The target is a DUF952 domain-containing protein from the Terrabacteria group.

Target sequence: MKILHICAKDDWQQATARGEYLADSLENEGFIHCSRSEQVEKVANSFYVGLPGLVLLHIDADRLTAEVKWEAADGDEFPHIYGPINLDAVVEIEEFEPGEDGLFKYPS

Starting binder sequence: MSKKQREEIEKLLRIARILEKILRKIIIALYRYMKKNGLSNNPEAKRVRRFLIEFHQFVYQVAHILQRELKQ

Predicted structure:
Amino acid sequence: MKILHICAKDDWQQATARGEYLADSLENEGFIHCSRSEQVEKVANSFYVGLPGLVLLHIDADRLTAEVKWEAADGDEFPHIYGPINLDAVVEIEEFEPGEDGLFKYPS
Amino acid sequence: MSKKQREEIEKLLRIARILEKILRKIIIALYRYMKKNGLSNNPEAKRVRRFLIEFHQFVYQVAHILQRELKQ
Repeated sequence: MKILHICAKDDWQQATARGEYLADSLENEGFIHCSRSEQVEKVANSFYVGLPGLVLLHIDADRLTAEVKWEAADGDEFPHIYGPINLDAVVEIEEFEPGEDGLFKYPS
Repeated sequence: MSKKQREEIEKLLRIARILEKILRKIIIALYRYMKKNGLSNNPEAKRVRRFLIEFHQFVYQVAHILQRELKQ
């Protein structure tokens, strides 16, 4: 099963040097925020509007060492990863930039 | 956490979420204004836009902290 994580390109590069991906939300909330492909556009435009230099991490959830929980938020369910992301679970890195109007488009 | 403290944090969270939404709308409006007026490459306009984007990110982080406090 594939899930997606939005992060800064620089944060991903630091993770490759470190050997695992950590997000601030692990310390602050206990999990990393992820999305289904059809949830990505709304998340991006709600919280990352206009922000350049992002990537989408394509994650094979079956390869994760950490537990994935599907938890309710905003009338939907979102996948949350309760631990660091092991790098071999990331199967694709996709550049993710806002359009000329500052809005992201991500066809599901 | 006391009931009163929870109510105060809930009020602050509502305010932060309103501010977050306002900033998002301002950013979108500024993008449209810059395109309409030929300012998409204007350095001063781009600096204002970047400031607003960074401010929105900060307010988002504040809202996250307040939400975490409600979960105890």

All structures and binding effects described here come from computation, not from experiment.

## Variant 1: Q57R

Q57R is predicted to weaken binding to the target greatly. In the starting design, which serves as the first template, Q57 on binder helix 2 hydrogen-bonds to the backbone of target F47. With arginine, the binder cannot be placed reliably, so its new contacts are unknown. A longer, charged side chain may fit poorly this close to the target backbone.

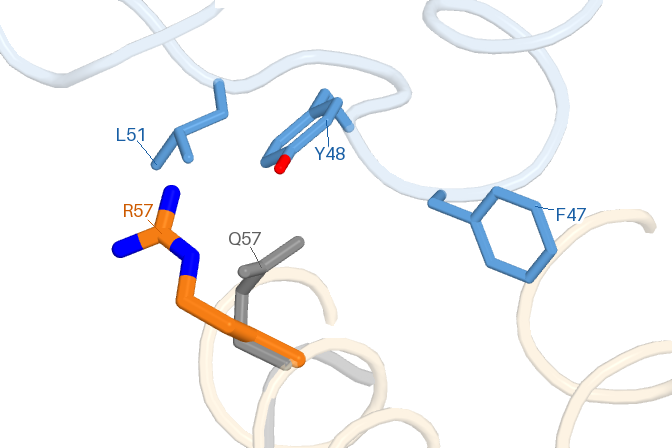
Q57R overlaid on the template pose near target F47, Y48 and L51, with the old side chain gray, the new one orange and target residues blue. Throughout, dashed lines are the polar contacts of just the one model drawn; the description keeps to bonds found in a majority of the models.

## Variant 2: R49L

Benchmarked against the template, the R49L variant ranks far higher for predicted binding. Neither side chain at this helix 2 position touches the target consistently, so direct contacts do not explain the gain. Elsewhere, binder Y31 meets target P98 and moves its backbone hydrogen bond from G50 to G99, while binder R32 reaches target D101. Binder R24 and H64 lose some packing. Removing the long, charged arginine may let the binder settle differently. R49L enters the template.

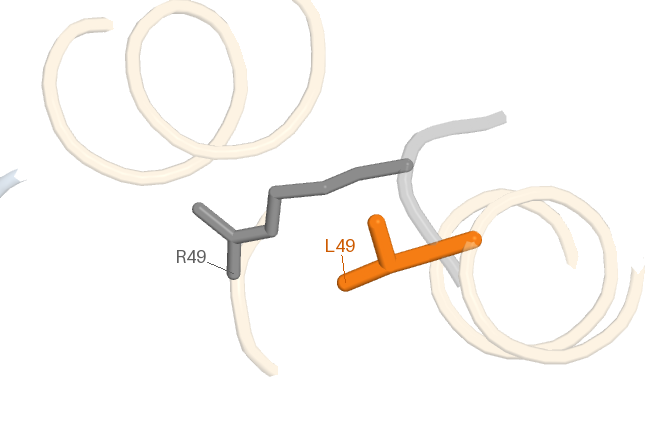
R49L, with no target residue near enough to be drawn.

## Variant 3: E20R + K35E + R68E

Following E20R + K35E + R68E, predicted binding is sharply reduced. In the template, binder E20 and K35 on helix 1 only graze target S46 and E100, while binder R68 forms a salt bridge with target E29. The variant has no dependable placement. Two of its charge reversals put glutamate near target glutamates, making repulsion plausible, but no single change can be blamed.

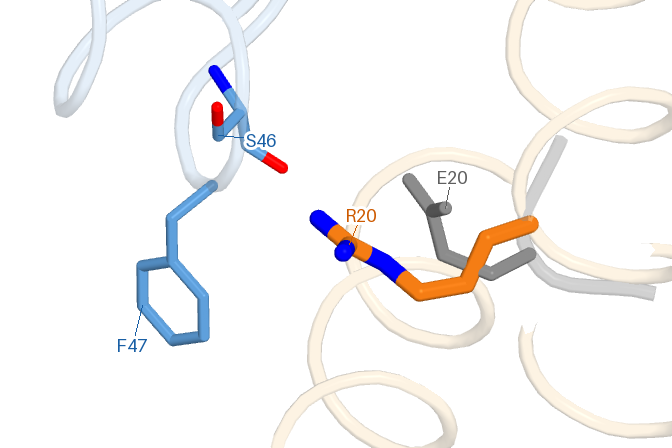
E20R overlaid on the template pose beside target S46 and F47.

## Variant 4: Q57W + Q67N + R68Y

For the Q57W + Q67N + R68Y variant, the modelled interface binds far worse. Binder Q57 lies against target F47 and hydrogen-bonds to its backbone, whereas binder Q67 has no stable partner. Tryptophan may crowd position 57, and tyrosine at 68 cannot keep the salt bridge to target E29. Both explanations are tentative, since the variant's position on the target is uncertain.

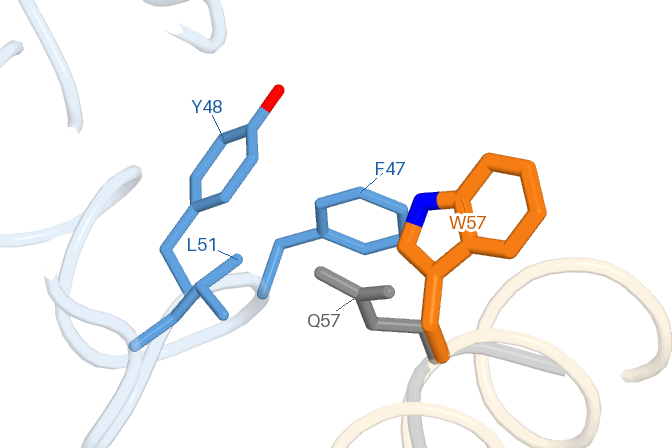
Q57W overlaid on the template pose near target F47, Y48 and L51.

## Variant 5: Y60E + Q67M + R68M

Y60E + Q67M + R68M is expected to weaken binding severely, and no trustworthy complex emerges. Binder Y60 on helix 2 rests against target S46 and F47, where a charged glutamate is probably a poor substitute for an aromatic ring. R68M also removes the charge that pairs with target E29, and Q67M alters a position without regular contacts. Their separate costs are unknown.

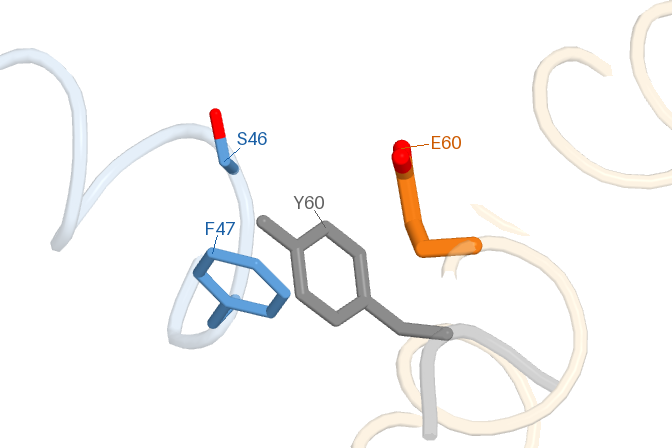
Y60E beside target S46 and F47.

## Variant 6: Y31F + Y60D + Q67E

Against the template, Y31F + Y60D + Q67E ranks far lower for computed binding. Binder Y31 on helix 1 nestles against target G50 and the P98–G102 stretch, hydrogen-bonding to the G99 backbone. Phenylalanine keeps the ring but lacks the hydroxyl. Meanwhile, Y60D removes the ring next to target F47 and, with Q67E, adds negative charge toward an acidic target. Any of these could matter, and the binder's placement is too uncertain to tell.

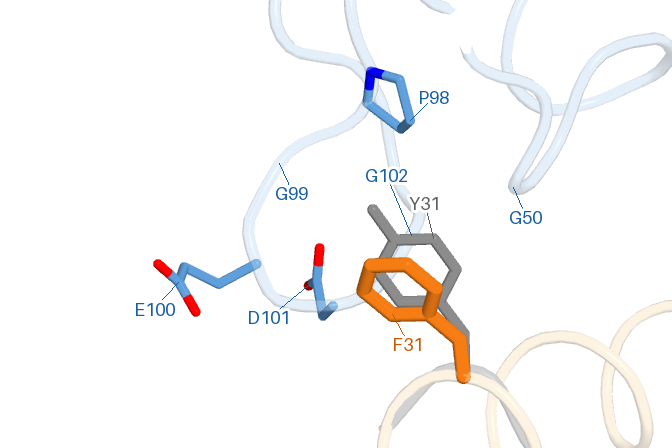
Y31F overlaid on the template pose among target G50 and P98–G102.

## Variant 7: I53N + Q61F + H64F

With I53N + Q61F + H64F, predicted binding is enhanced, and the binder shifts on the target. All three changes lie on helix 2. Binder I53 touches target G50 and L51, whereas N53 fits against F47, Y48 and L51 and hydrogen-bonds to the backbones of Y48 and V49. Its short amide appears well matched to this loop.

At binder position 61, glutamine's contact with target F47 gives way to a ring against E29 and F31. Binder F64 gives up histidine's hydrogen bond to target E29 and instead meets F31, E71 and H80, forming an aromatic cluster. On helix 1, Y31 lets go of target P98 and G99, and both it and K35 hydrogen-bond to the target E100 backbone. The gain belongs to the combination, and all three changes enter the template.

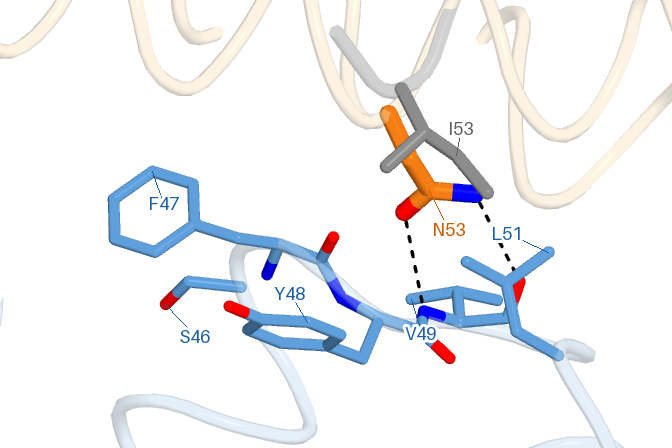
I53N near target S46–V49 and L51, with the old binder overlaid on the new pose.

## Variant 8: Y31W + R50Y + N53E

The Y31W + R50Y + N53E interface is predicted to bind much worse. Binder W31 stays against target G50, D101 and G102 and adds V49, but lacks tyrosine's hydrogen bond to the E100 backbone. Binder position 50 loses a marginal contact with target L51, and E53 keeps none of asparagine's interactions. Binder L49 and F58 also lose contacts. The lost backbone hydrogen bonds are a plausible cause, though the changes are not tested separately.

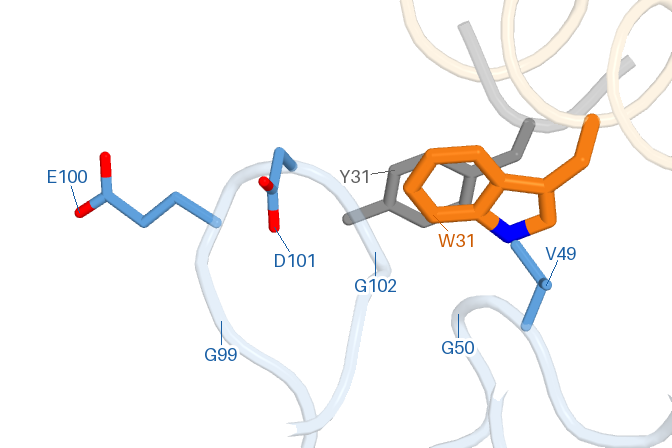
Y31W beside target V49, G50 and G99–G102.

## Variant 9: R6K + N53H + Q57R

R6K + N53H + Q57R greatly weakens binding in the model. Binder position 6 has no lasting target contact in either form. Binder H53 still hydrogen-bonds to the target backbone, at F47 and V49 instead of Y48 and V49. Binder R57 retains glutamine's contacts with target H33 and F47 and adds a hydrogen bond to Y48.

These interactions look reasonable, but binder I27 and L49 lose contacts with target V49 and G50, and binder H56 loses its hydrogen bond to the target S46 backbone. The larger side chains may gain their bonds at the expense of the surrounding fit.

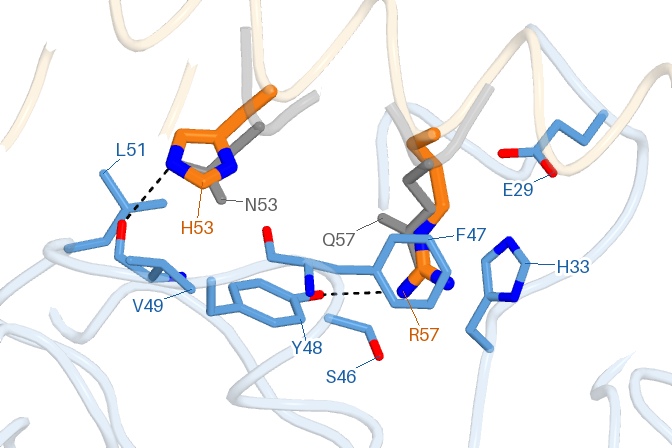
N53H + Q57R with target E29, H33, S46–V49 and L51.

## Variant 10: R24Y

Compared with the template, R24Y ranks higher for predicted binding. Binder R24 on helix 1 hydrogen-bonds to the backbone of target N45. Tyrosine preserves that bond and also lays its ring against target S46 and V49. Elsewhere, binder I28 regains contact with target V49, and binder Y60 gains a hydrogen bond to target D74. The likely advantage is added nonpolar contact without loss of the polar one. R24Y joins the template.

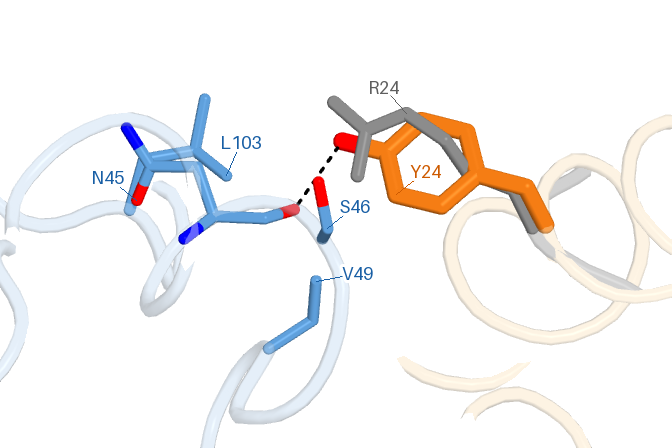
R24Y near target N45, S46, V49 and L103.

## Variant 11: F64H

Following F64H, computed binding is reduced. Binder F64 lies against target F31, E71 and H80, but the restored histidine touches only A73. The salt bridge that binder R68 makes with target E71 in this template also disappears, and a new contact between binder R50 and target L51 does not compensate. This single reversal supports phenylalanine at 64, probably because its nonpolar ring suits the aromatic patch. The template keeps F64.

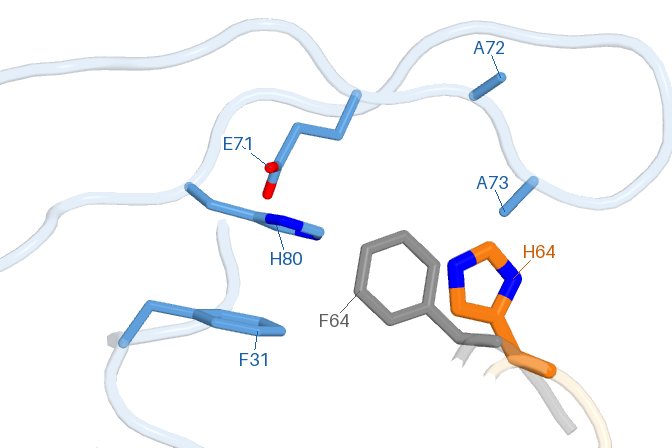
F64H with target F31, E71–A73 and H80.

## Variant 12: F61W

For the F61W variant, the interface is expected to bind far worse. Tryptophan contacts the same target residues as phenylalanine, E29 and F31. The difference appears one helical turn away, where binder F64 leaves target F31 and H80 and meets A73. The larger ring seems to displace its neighbor, showing how a change can keep its own contacts and still disturb an interface.

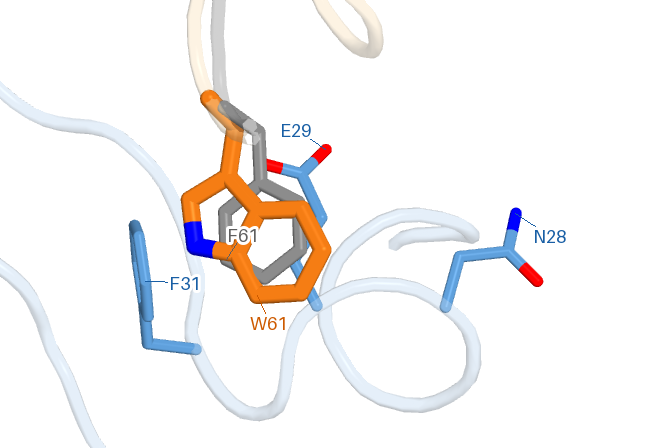
F61W beside target N28, E29 and F31.

## Variant 13: N53Q + Y60E + F61Y

N53Q + Y60E + F61Y is predicted to weaken binding substantially. Binder Q53, one methylene longer than asparagine, retains only the hydrogen bond to the target V49 backbone. Binder E60 still touches target F47 but loses tyrosine's packing and hydrogen bond with D74, whose charge may repel it. Binder Y61 keeps the contacts with target E29 and F31. Helix 1 also loosens, as Y24 and I27 leave target V49 and Y31 loses its bond to target E100. The cost cannot be divided among the changes.

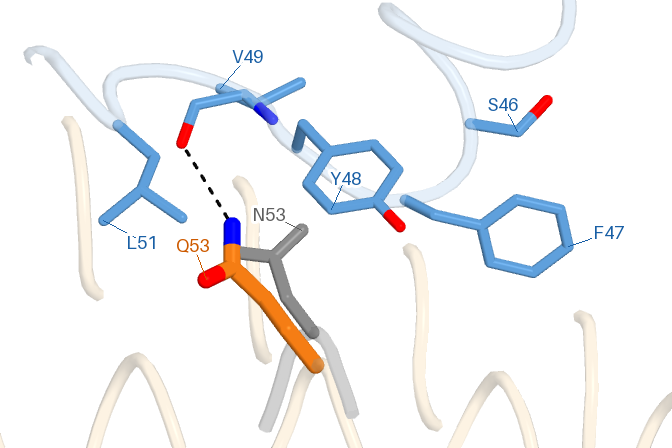
N53Q near target S46–V49 and L51.

## Variant 14: L49Y + F58Y + R68Y

Benchmarked against the template, L49Y + F58Y + R68Y ranks far lower for modelled binding. Binder L49 now lies against target G50 and L51. Tyrosine keeps the L51 contact and adds a hydrogen bond to the target V49 backbone, but nearby binder N53 loses its contact with target F47 and its bond to Y48. Binder Y58 loses the contact with target E29, and Y68 the salt bridge with target E71. Crowding near the loop and these other losses may all contribute.

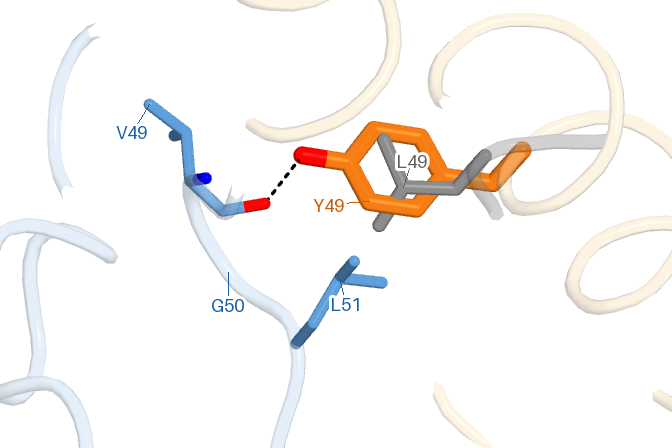
L49Y beside target V49, G50 and L51.

## Variant 15: F64R

After F64R, predicted binding is reduced. Although arginine could in principle pair with target E71, it touches only A73, giving up phenylalanine's contacts with F31, E71 and H80. Binder R68 again loses its salt bridge. The resemblance to F64H suggests that this site rewards a nonpolar ring more than a complementary charge.

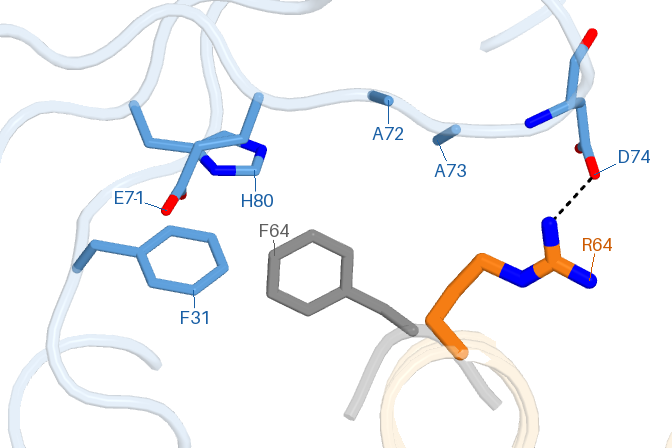
F64R with target F31, E71–D74 and H80.

## Variant 16: L49N

For the L49N variant, the modelled interface binds about as well as the template's. Asparagine exchanges leucine's contacts with target G50 and L51 for a hydrogen bond to the V49 backbone. Binder Y31 picks up target V49 as binder Y24 loses it, and gives up its hydrogen bonds to target E100 and G102. The earlier gain from R49L may therefore owe more to removing arginine than to adding a hydrophobic residue. The template keeps L49.

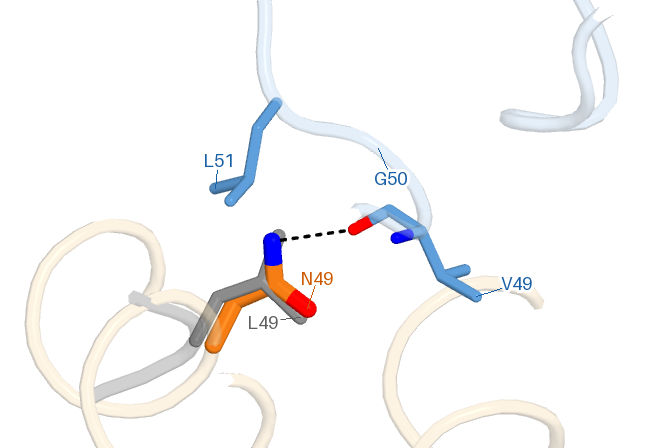
L49N beside target V49, G50 and L51.

## The final design

The best design overall is variant 10, which carries R24Y + R49L + I53N + Q61F + H64F. Its predicted binding is far better than the starting design's, and its interface is modelled with confidence.

Final binder sequence: MSKKQREEIEKLLRIARILEKILYKIIIALYRYMKKNGLSNNPEAKRVLRFLNEFHQFVYFVAFILQRELKQ

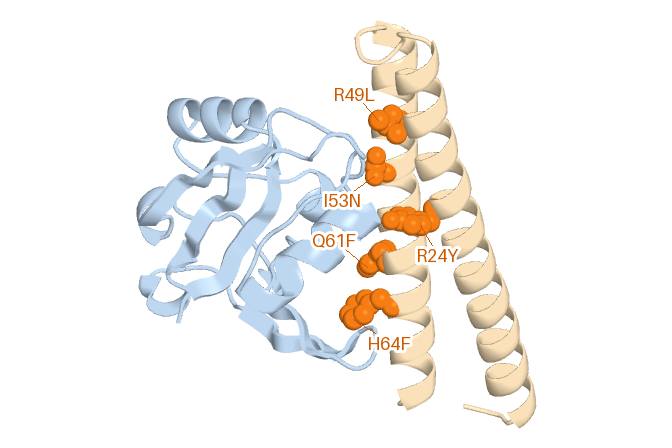
The whole final complex, with the target pale blue, the binder pale orange and the side chains that differ from the start shown as orange spheres.

## What the target wants from a binder

On binder helix 1, the predictions favor tyrosine at 24, which combines a hydrogen bond to the target N45 backbone with packing against S46 and V49. Nonpolar I27 and I28 also cover target V49, while Y31 and K35 engage the target loop around E100.

On binder helix 2, they favor compact side chains along target S46–L51. Leucine or asparagine serves at 49, N53 and H56 hydrogen-bond to the backbone, and Q57 lies against target F47. Farther along, aromatic rings carry the interface: F58 against target E29, Y60 against F47 and D74, F61 against E29 and F31, and F64 against F31, E71 and H80. Binder R68 supplies a positive charge for target E71.

Single changes argue against arginine at binder positions 49, 57 and 64, histidine at 64 and tryptophan at 61. Replacing binder Y31, N53 or R68, or putting an acid at 60, also accompanies weaker predicted binding, though only in combination with other changes. Overall, the predictions favor side chains that fit their site without displacing their neighbors.